The starting design was an antibody Fv, a heavy (HC) and a light (LC) variable domain, directed at holo-[acyl-carrier-protein] synthase from Veillonellaceae. How it sat on the target was uncertain, because no placement could be modelled reliably. All structures and binding outcomes here were predicted by computation, and none was measured.

Target: MRCGIDIVQISRIEDMSMNHEKSLSRFFTEREIMYCRQRVRGQYASLAGIFAAKEAFFKALGTGFRKGKWTEVEIDHTDMGAPFFVFYGYYNQTAMALSGYMPALSISHDGDYAVAQVVWEIS

Starting design: VH: QITLKESGPTLVKPTQTLTLTCTFSGFSLSTYGVRVSWIRQPPGKALEWLASIFSDDDKYNNPSLKSRLTVTKDTSKNQVVLTMTNMDPVDTATYYCARGEDHGFYEGAFDVWGQGTLVTVSS VL: DIQMTQSPSSLSTSVGDRVTITCRASQGEDYDIAWYQQKPGKAPKLLIYADFFLFSGVASRFSGSGSGTDFTFTISSLQPEDVATYFCQQADPDGSTFGQGTKLEIK

In silico complex, binder last:
């Protein structure tokens, strides 16, 4: 069993989105950006939550981000709004090599902070 | 509080093997996302990254020098050792060890550096 | 693999002036750039990481920006203690390439 947790300041993500727009596409997929923008009042909290989820995943891996791209770790949502991971490329191979189970993900926001937790059964 | 210090010979002859030791305190190389790296700087010239070793024992060498470089660690002694074969006068430089912590906004940057040790290669 | 080219190689200006140093990567995109200050006889000090984030304890007059292969380091109002050589770094988790440096002096 592995876990990872990360806390992200929403205002730092807002600053990146407004003042360093190119950096968004480095960390977020087009689908993630579009999803967050549809949430007018919550768009930066949602972006911060997604960023925290990717960081929490890298912590659960144990190595951090080292190869591949941030966009190979994508957060999608069920119809009920529950977040889950979708992997591509290098991180899909890495995740599958480590476990036959998908990591479980939870995201929350309060005030200027978003938090994400990953719990991952390793087989 | 975090410190790194380079030690080893300050004068070597051409063709000899250089061995440098980085002894550090205030952190452990068993900690998630930590790496220690070697960087050199010839007098009046640019910095050149040589090698990195990570907490999970993953290693990377500068491709232009990779056959000459070996990096190892002893986590219990808080030491990282660089071995560089077939030294030449062009390898005269100040050799630094430096720490990086690859989490958060993942970067590969070096946040704490040793004081450096000048190694002169001369017959 | 990647070459980092800094411009200018040296710069002399006055206290209070805005200073701009550029760094260009030879190929590719999506680089994380760090910026360092190095005073004579001393090791480099990290100022900026991940293109634009200020490292802990670094003065707010320092900033970074950039996109693609072109990156900029700025001192909004030059102070006497800012006399140093400045380096950019392509910060790769499995390797790193440094620019050749920019020597900054006060007139």
């Amino acid at each position: 069993m592995r876990c990872g947790i990360d806390i992200v300041q929403i205002s730092r993500i807002e600053d990146m989105s407004m003042n360093h727009e190119k950096s968004l596409s480095r960390f977020f997929t087009e689908r993630e950006i579009m999803y967050c923008r549809q949430r007018v009042r919550g768009q930066y909290a949602s972006l911060a939550g997604i960023f925290a989820a990717k960081e929490a995943f890298f912590k659960a891996l144990g190595t951090g981000f080292r190869k591949g791209k941030w966009t190979e770790v994508e957060i999608d949502h069920t119809d009920m709004g529950a977040p889950f991971f979708v992997f591509y490329g290098y991180y899909n191979q890495t995740a599958m090599a480590l476990s036959g189970y998908m990591p479980a993900l939870s995201i929350s926001h309060d005030g200027d902070y978003a938090v994400a937790q990953v719990v991952w059964e390793i087989s | 509080q975090i410190t790194l210090k380079e030690s080893g010979p300050t004068l070597v002859k051409p063709t000899q093997t250089l061995t440098l030791t980085c002894t550090f305190s205030g952190f452990s190389l068993s900690t998630y996302g930590v790496r220690v790296s070697w960087i050199r700087q010839p007098p009046g010239k640019a910095l050149e990254w040589l090698a990195s070793i990570f907490s999970d024992d993953d290693k990377y060498n500068n491709p232009s020098l990779k056959s000459r470089l070996t990096v190892t660690k002893d986590t219990s002694k808080n030491q990282v050792v660089l071995t560089m074969t077939n030294m030449d006068p062009v390898d005269t430089a100040t050799y630094y060890c430096a720490r990086g912590e690859d989490h958060g906004f993942y970067e590969g940057a070096f946040d704490v550096w040793g004081q450096g040790t000048l190694v002169t290669v001369s017959s | 693999d990647i070459q980092m080219t800094q411009s200018p190689s040296s710069l002399s200006t006055s206290v209070g002036d805005r200073v701009t140093i550029t760094c260009r990567a030879s190929q590719g995109e999506d680089y994380d750039i760090a910026w360092y200050q190095q005073k004579p006889g001393k090791a480099p000090k990290l100022l900026i990481y991940a293109d634009f984030f200020l490292f802990s304890g670094v003065a707010s007059r320092f900033s970074g920006s950039g996109s693609g292969t072109d990156f900029t380091f700025t001192i909004s109002s030059l102070q006497p203690e800012d006399v140093a050589t400045y380096f950019c770094q392509q910060a790769d988790p499995d390797g790193s390439t440094f620019g050749q440096g920019t020597k900054l002096e006060i007139k």

Residues are numbered sequentially along each chain, not by an antibody scheme. Each variant was built on the best design so far, called the template, and compared with it.

## Variant 1: LC Phe52→Gln

This mutation replaced an aromatic ring in CDR-L2, its partners unknown, with a polar amide. With it, the modelled complex seemed more loosely bound, and the template stayed. The variant also lacked a reliable placement, so no contact explained the loss.

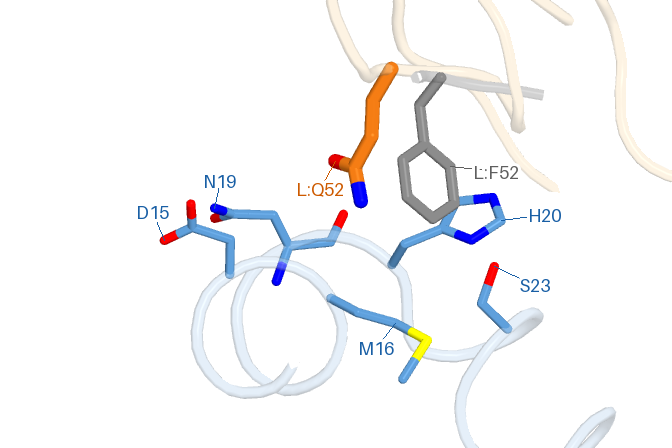
LC Phe52→Gln near target Met16 and His20, with the old side chain gray, the new one orange and target residues blue. In every panel, a dashed line is a polar contact in that particular model; the description keeps to bonds found in a majority of the models.

## Variant 2: HC Tyr106→Leu / LC Tyr49→Trp

A CDR-H3 tyrosine became aliphatic, and a framework tyrosine became a larger aromatic; neither had assignable contacts. Predicted affinity diminished, and the pair was dropped. The binder's position remained uncertain, and the two effects could not be separated.

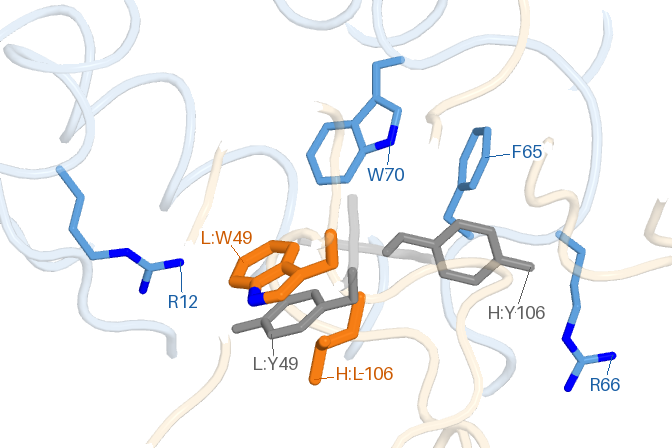
HC Tyr106→Leu / LC Tyr49→Trp with target Arg12, Phe65, Arg66 and Trp70.

## Variant 3: HC Phe54→Tyr

A hydroxyl was added to a CDR-H2 ring whose contacts were unresolved. The mutation seemed neutral for predicted binding and was not carried forward. The tyrosine lay against target Arg66, plausibly because an aromatic face suits arginine's flat, charged end.

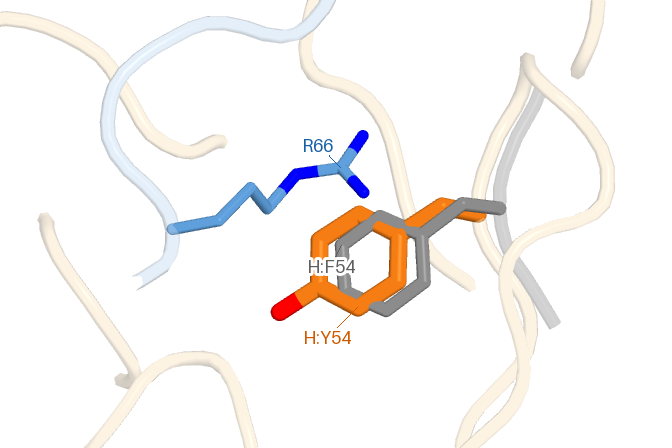
HC Phe54→Tyr beside target Arg66.

## Variant 4: HC Phe54→Glu / LC Pro93→Trp

The same ring became an acid while a CDR-L3 proline became tryptophan, both starting without defined partners. Against the template, this was predicted to be a poorer binder, and it was set aside. No dependable structure emerged to show which mutation was responsible.

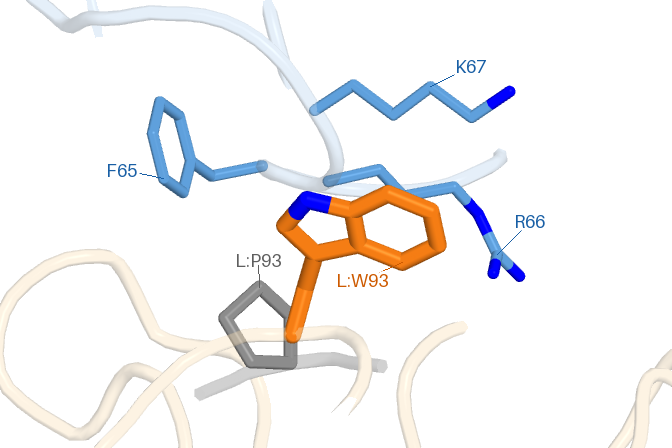
LC Pro93→Trp near target Phe65, Arg66 and Lys67.

## Variant 5: LC Phe53→Tyr

This mutation added a hydroxyl to a CDR-L2 phenylalanine with no established contacts. The prediction was a large gain in binding, and the variant became the template.

The binder now took a well-defined position, with LC Tyr53 resting against target Arg12 and hydrogen-bonding to its backbone. Phenylalanine's side chain cannot make that bond, so the hydroxyl probably helped fix the loop against this target helix.

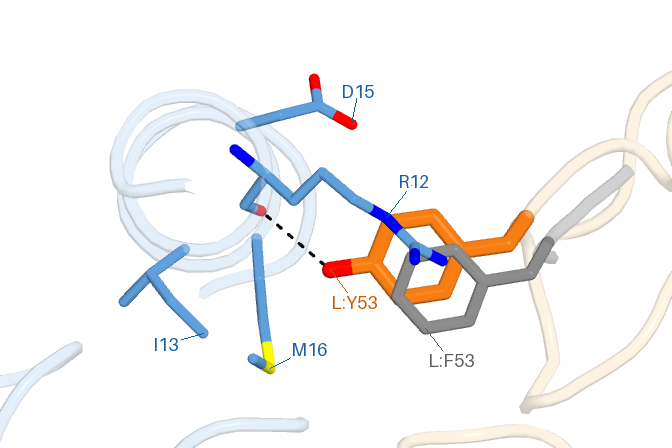
LC Phe53→Tyr with target Arg12, Ile13, Asp15 and Met16.

## Variant 6: LC Phe52→His

In the new template, LC Phe52 lay against target Met16 and His20. What histidine did to predicted binding was weaken it sharply, so phenylalanine stayed. The binder could no longer be placed reliably. Since glutamine had also lost ground here, the site likely preferred a nonpolar ring beside the methionine.

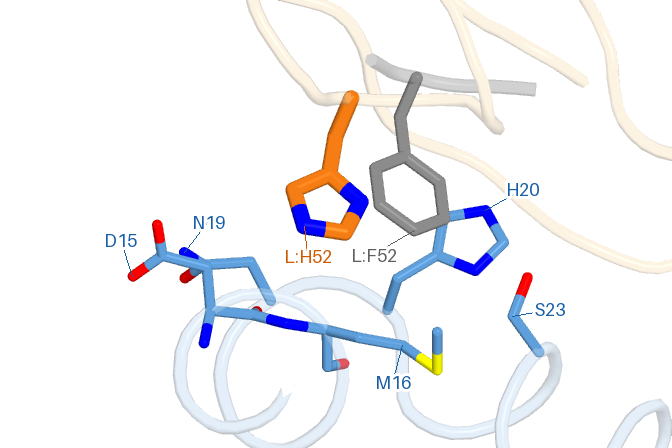
LC Phe52→His near target Met16, Asn19 and His20.

## Variant 7: LC Asp32→Arg

This mutation reversed the charge of a CDR-L1 aspartate that touched target Arg26 and formed a salt bridge with it. The modelled complex seemed about as tightly bound, and the template was unchanged.

LC Arg32 still touched Arg26, but the salt bridge was gone, as were the contacts of HC Tyr60 with target Arg66 and Lys67. A negative charge at LC position 32 was apparently dispensable.

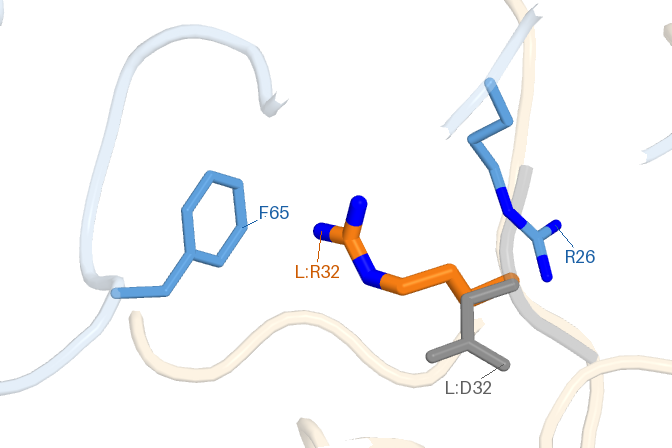
LC Asp32→Arg with target Arg26 and Phe65.

## Variant 8: LC Tyr53→Gln

Glutamine replaced the tyrosine that held target Arg12 through packing and a backbone hydrogen bond. Predicted affinity fell steeply, and tyrosine was retained. The variant had no trustworthy placement. Glutamine can also donate hydrogen bonds, which suggested that the position needed a rigid ring and a polar tip together.

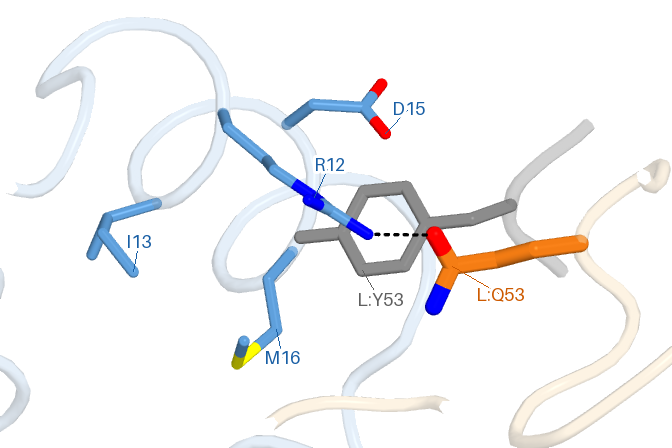
LC Tyr53→Gln near target Arg12 and Met16.

## Variant 9: HC His103→Lys / HC Gly104→Glu

Two CDR-H3 neighbours changed: His103, which only grazed target Glu55, and Gly104, whose backbone hydrogen-bonded to it. The pair seemed to help predicted binding and entered the template.

HC Lys103 likewise only brushed Glu55. HC Glu104 kept the backbone bond but came close to target Asp6, a normally unfavourable pairing of like charges. These contacts did not explain the gain. Replacing glycine may have stiffened the loop, but neither mutation could be credited alone.

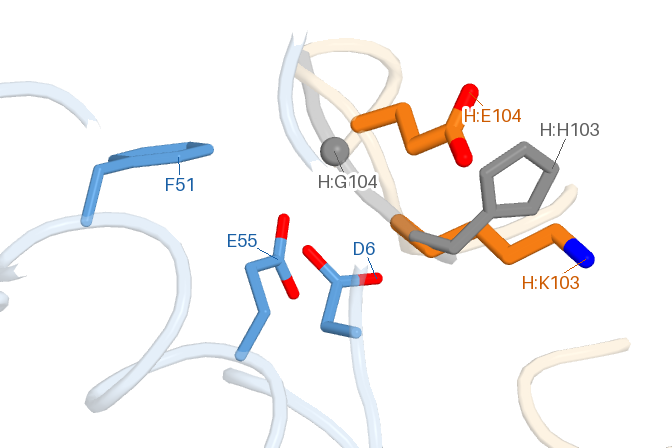
HC His103→Lys / HC Gly104→Glu with target Asp6, Phe51 and Glu55.

## Variant 10: HC Phe54→Gln

An amide replaced the ring that leaned on target Arg66. Against the template, this was predicted to be a much poorer binder, and it was discarded. Its position on the target was unresolved. Tyrosine had been tolerated here and the glutamate-bearing variant had not, consistent with Arg66 favouring an aromatic partner.

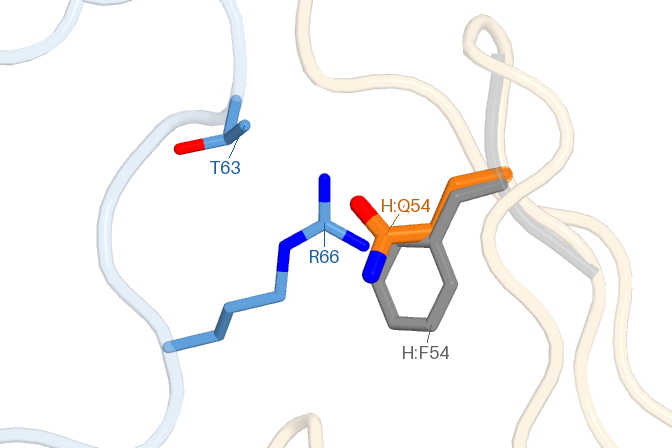
HC Phe54→Gln, laid onto the template's pose, with target Thr63 and Arg66.

## Variant 11: HC Glu104→Arg

HC Glu104 sat near target Asp6 and bonded through its backbone to target Glu55; arginine reversed its charge. The computed outcome was a large loss of binding, so glutamate remained.

No reliable contacts were available to explain this. Arginine might have been too bulky, or repelled by nearby positive residues. Looking at Asp6 alone would have suggested the opposite result.

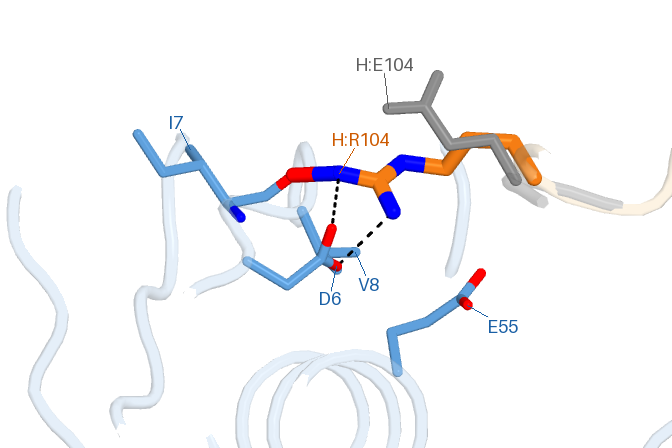
HC Glu104→Arg near target Asp6, Ile7, Val8 and Glu55.

## Variant 12: HC Lys103→His / LC Pro93→Trp

HC Lys103, in marginal contact with target Glu55, reverted to histidine, while LC Pro93, which touched target Arg66, became tryptophan. Their effect was to weaken predicted binding, and neither was kept.

The histidine had no persistent partner, and the tryptophan spread over target Phe65, Arg66 and Lys67. HC Glu104 gained a salt bridge to target Arg12. HC Glu107 exchanged its closeness to target Glu55 for bonds to target Arg26 and Trp70, while LC Asp51 lost its salt bridge to Arg26. These mostly favourable-looking changes did not account for the decline. Both variants containing LC Trp93 fared worse, but neither isolated it.

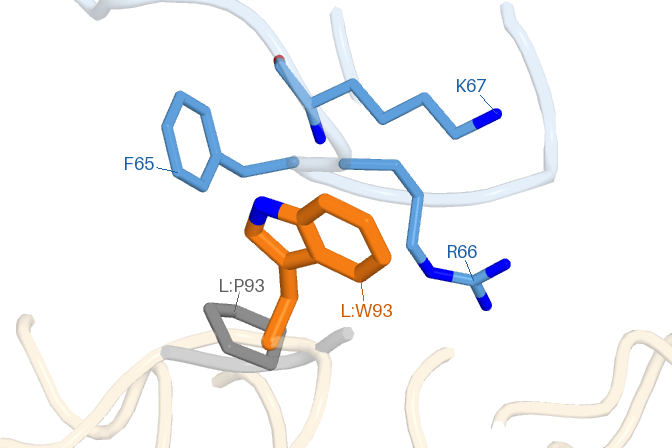
LC Pro93→Trp with target Phe65, Arg66 and Lys67.

## Variant 13: HC Phe105→Tyr

A hydroxyl was added to the CDR-H3 ring nestled among target Arg12, Ile13, Met16, Phe27 and Phe51. The modelled complex seemed far more loosely bound, and the template stood.

Tyrosine lost contact with Met16 and Phe27, although HC Glu104 gained a salt bridge to target Arg12. The largely nonpolar pocket probably accommodated the hydroxyl poorly, since burying one without a hydrogen-bond partner is costly.

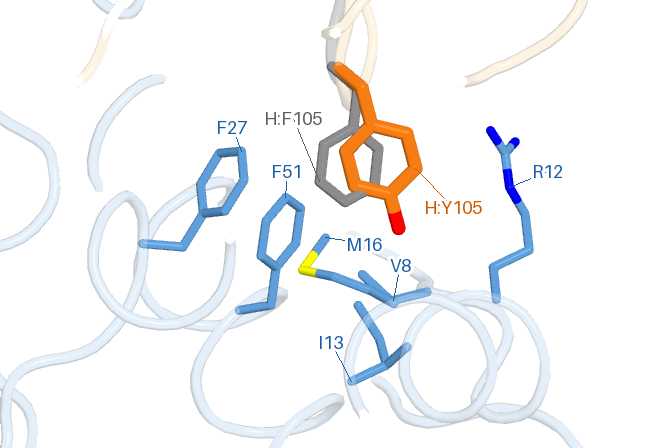
HC Phe105→Tyr among target Arg12, Ile13, Met16, Phe27 and Phe51.

## Variant 14: LC Asp32→Asn

The aspartate that touched and salt-bridged target Arg26 became a neutral amide of similar size. Predicted affinity improved, and this variant became the template.

LC Asn32 stayed against Arg26 without the salt bridge, so contacts alone did not explain the gain. With LC Asp51 already pairing with that arginine, a second acid may have cost more to strip of water than it returned. Arginine at LC position 32 had also removed the acid, but its bulk and positive charge may have cancelled the benefit.

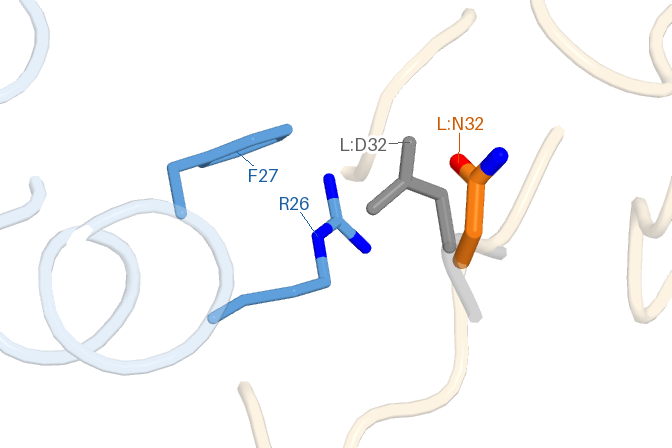
LC Asp32→Asn beside target Arg26 and Phe27.

## The resulting design

Variant 14 was the best overall, carrying HC His103→Lys / HC Gly104→Glu / LC Asp32→Asn / LC Phe53→Tyr. It was predicted to bind far better than the start, with a confidently modelled interface.

Final design: VH: QITLKESGPTLVKPTQTLTLTCTFSGFSLSTYGVRVSWIRQPPGKALEWLASIFSDDDKYNNPSLKSRLTVTKDTSKNQVVLTMTNMDPVDTATYYCARGEDKEFYEGAFDVWGQGTLVTVSS VL: DIQMTQSPSSLSTSVGDRVTITCRASQGEDYNIAWYQQKPGKAPKLLIYADFYLFSGVASRFSGSGSGTDFTFTISSLQPEDVATYFCQQADPDGSTFGQGTKLEIK

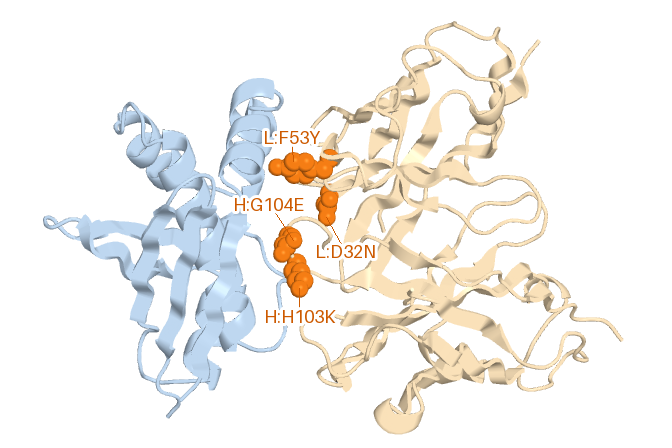
The whole final complex, with the target pale blue, the binder pale orange and side chains that differ from the start as orange spheres.

## What the target favoured

The predictions favoured aromatic side chains matched to their surroundings. These were phenylalanine at HC 105 in the nonpolar pocket, phenylalanine at LC 52 against target Met16 and His20, tyrosine at LC 53 reaching the backbone of target Arg12, and either ring at HC 54 against target Arg66. HC Asp56 and Asp58 also formed salt bridges with Arg66, and HC Tyr32 lay against target Phe58 and Lys59, though these binder positions were never varied.

Among polar positions, the predictions preferred a small neutral amide at LC 32 and lysine with glutamate at HC 103 and 104, supported only as a pair. They argued against glutamine at LC 52, LC 53 or HC 54, histidine at LC 52, a hydroxyl at HC 105, arginine at HC 104 and, less certainly, tryptophan at LC 93.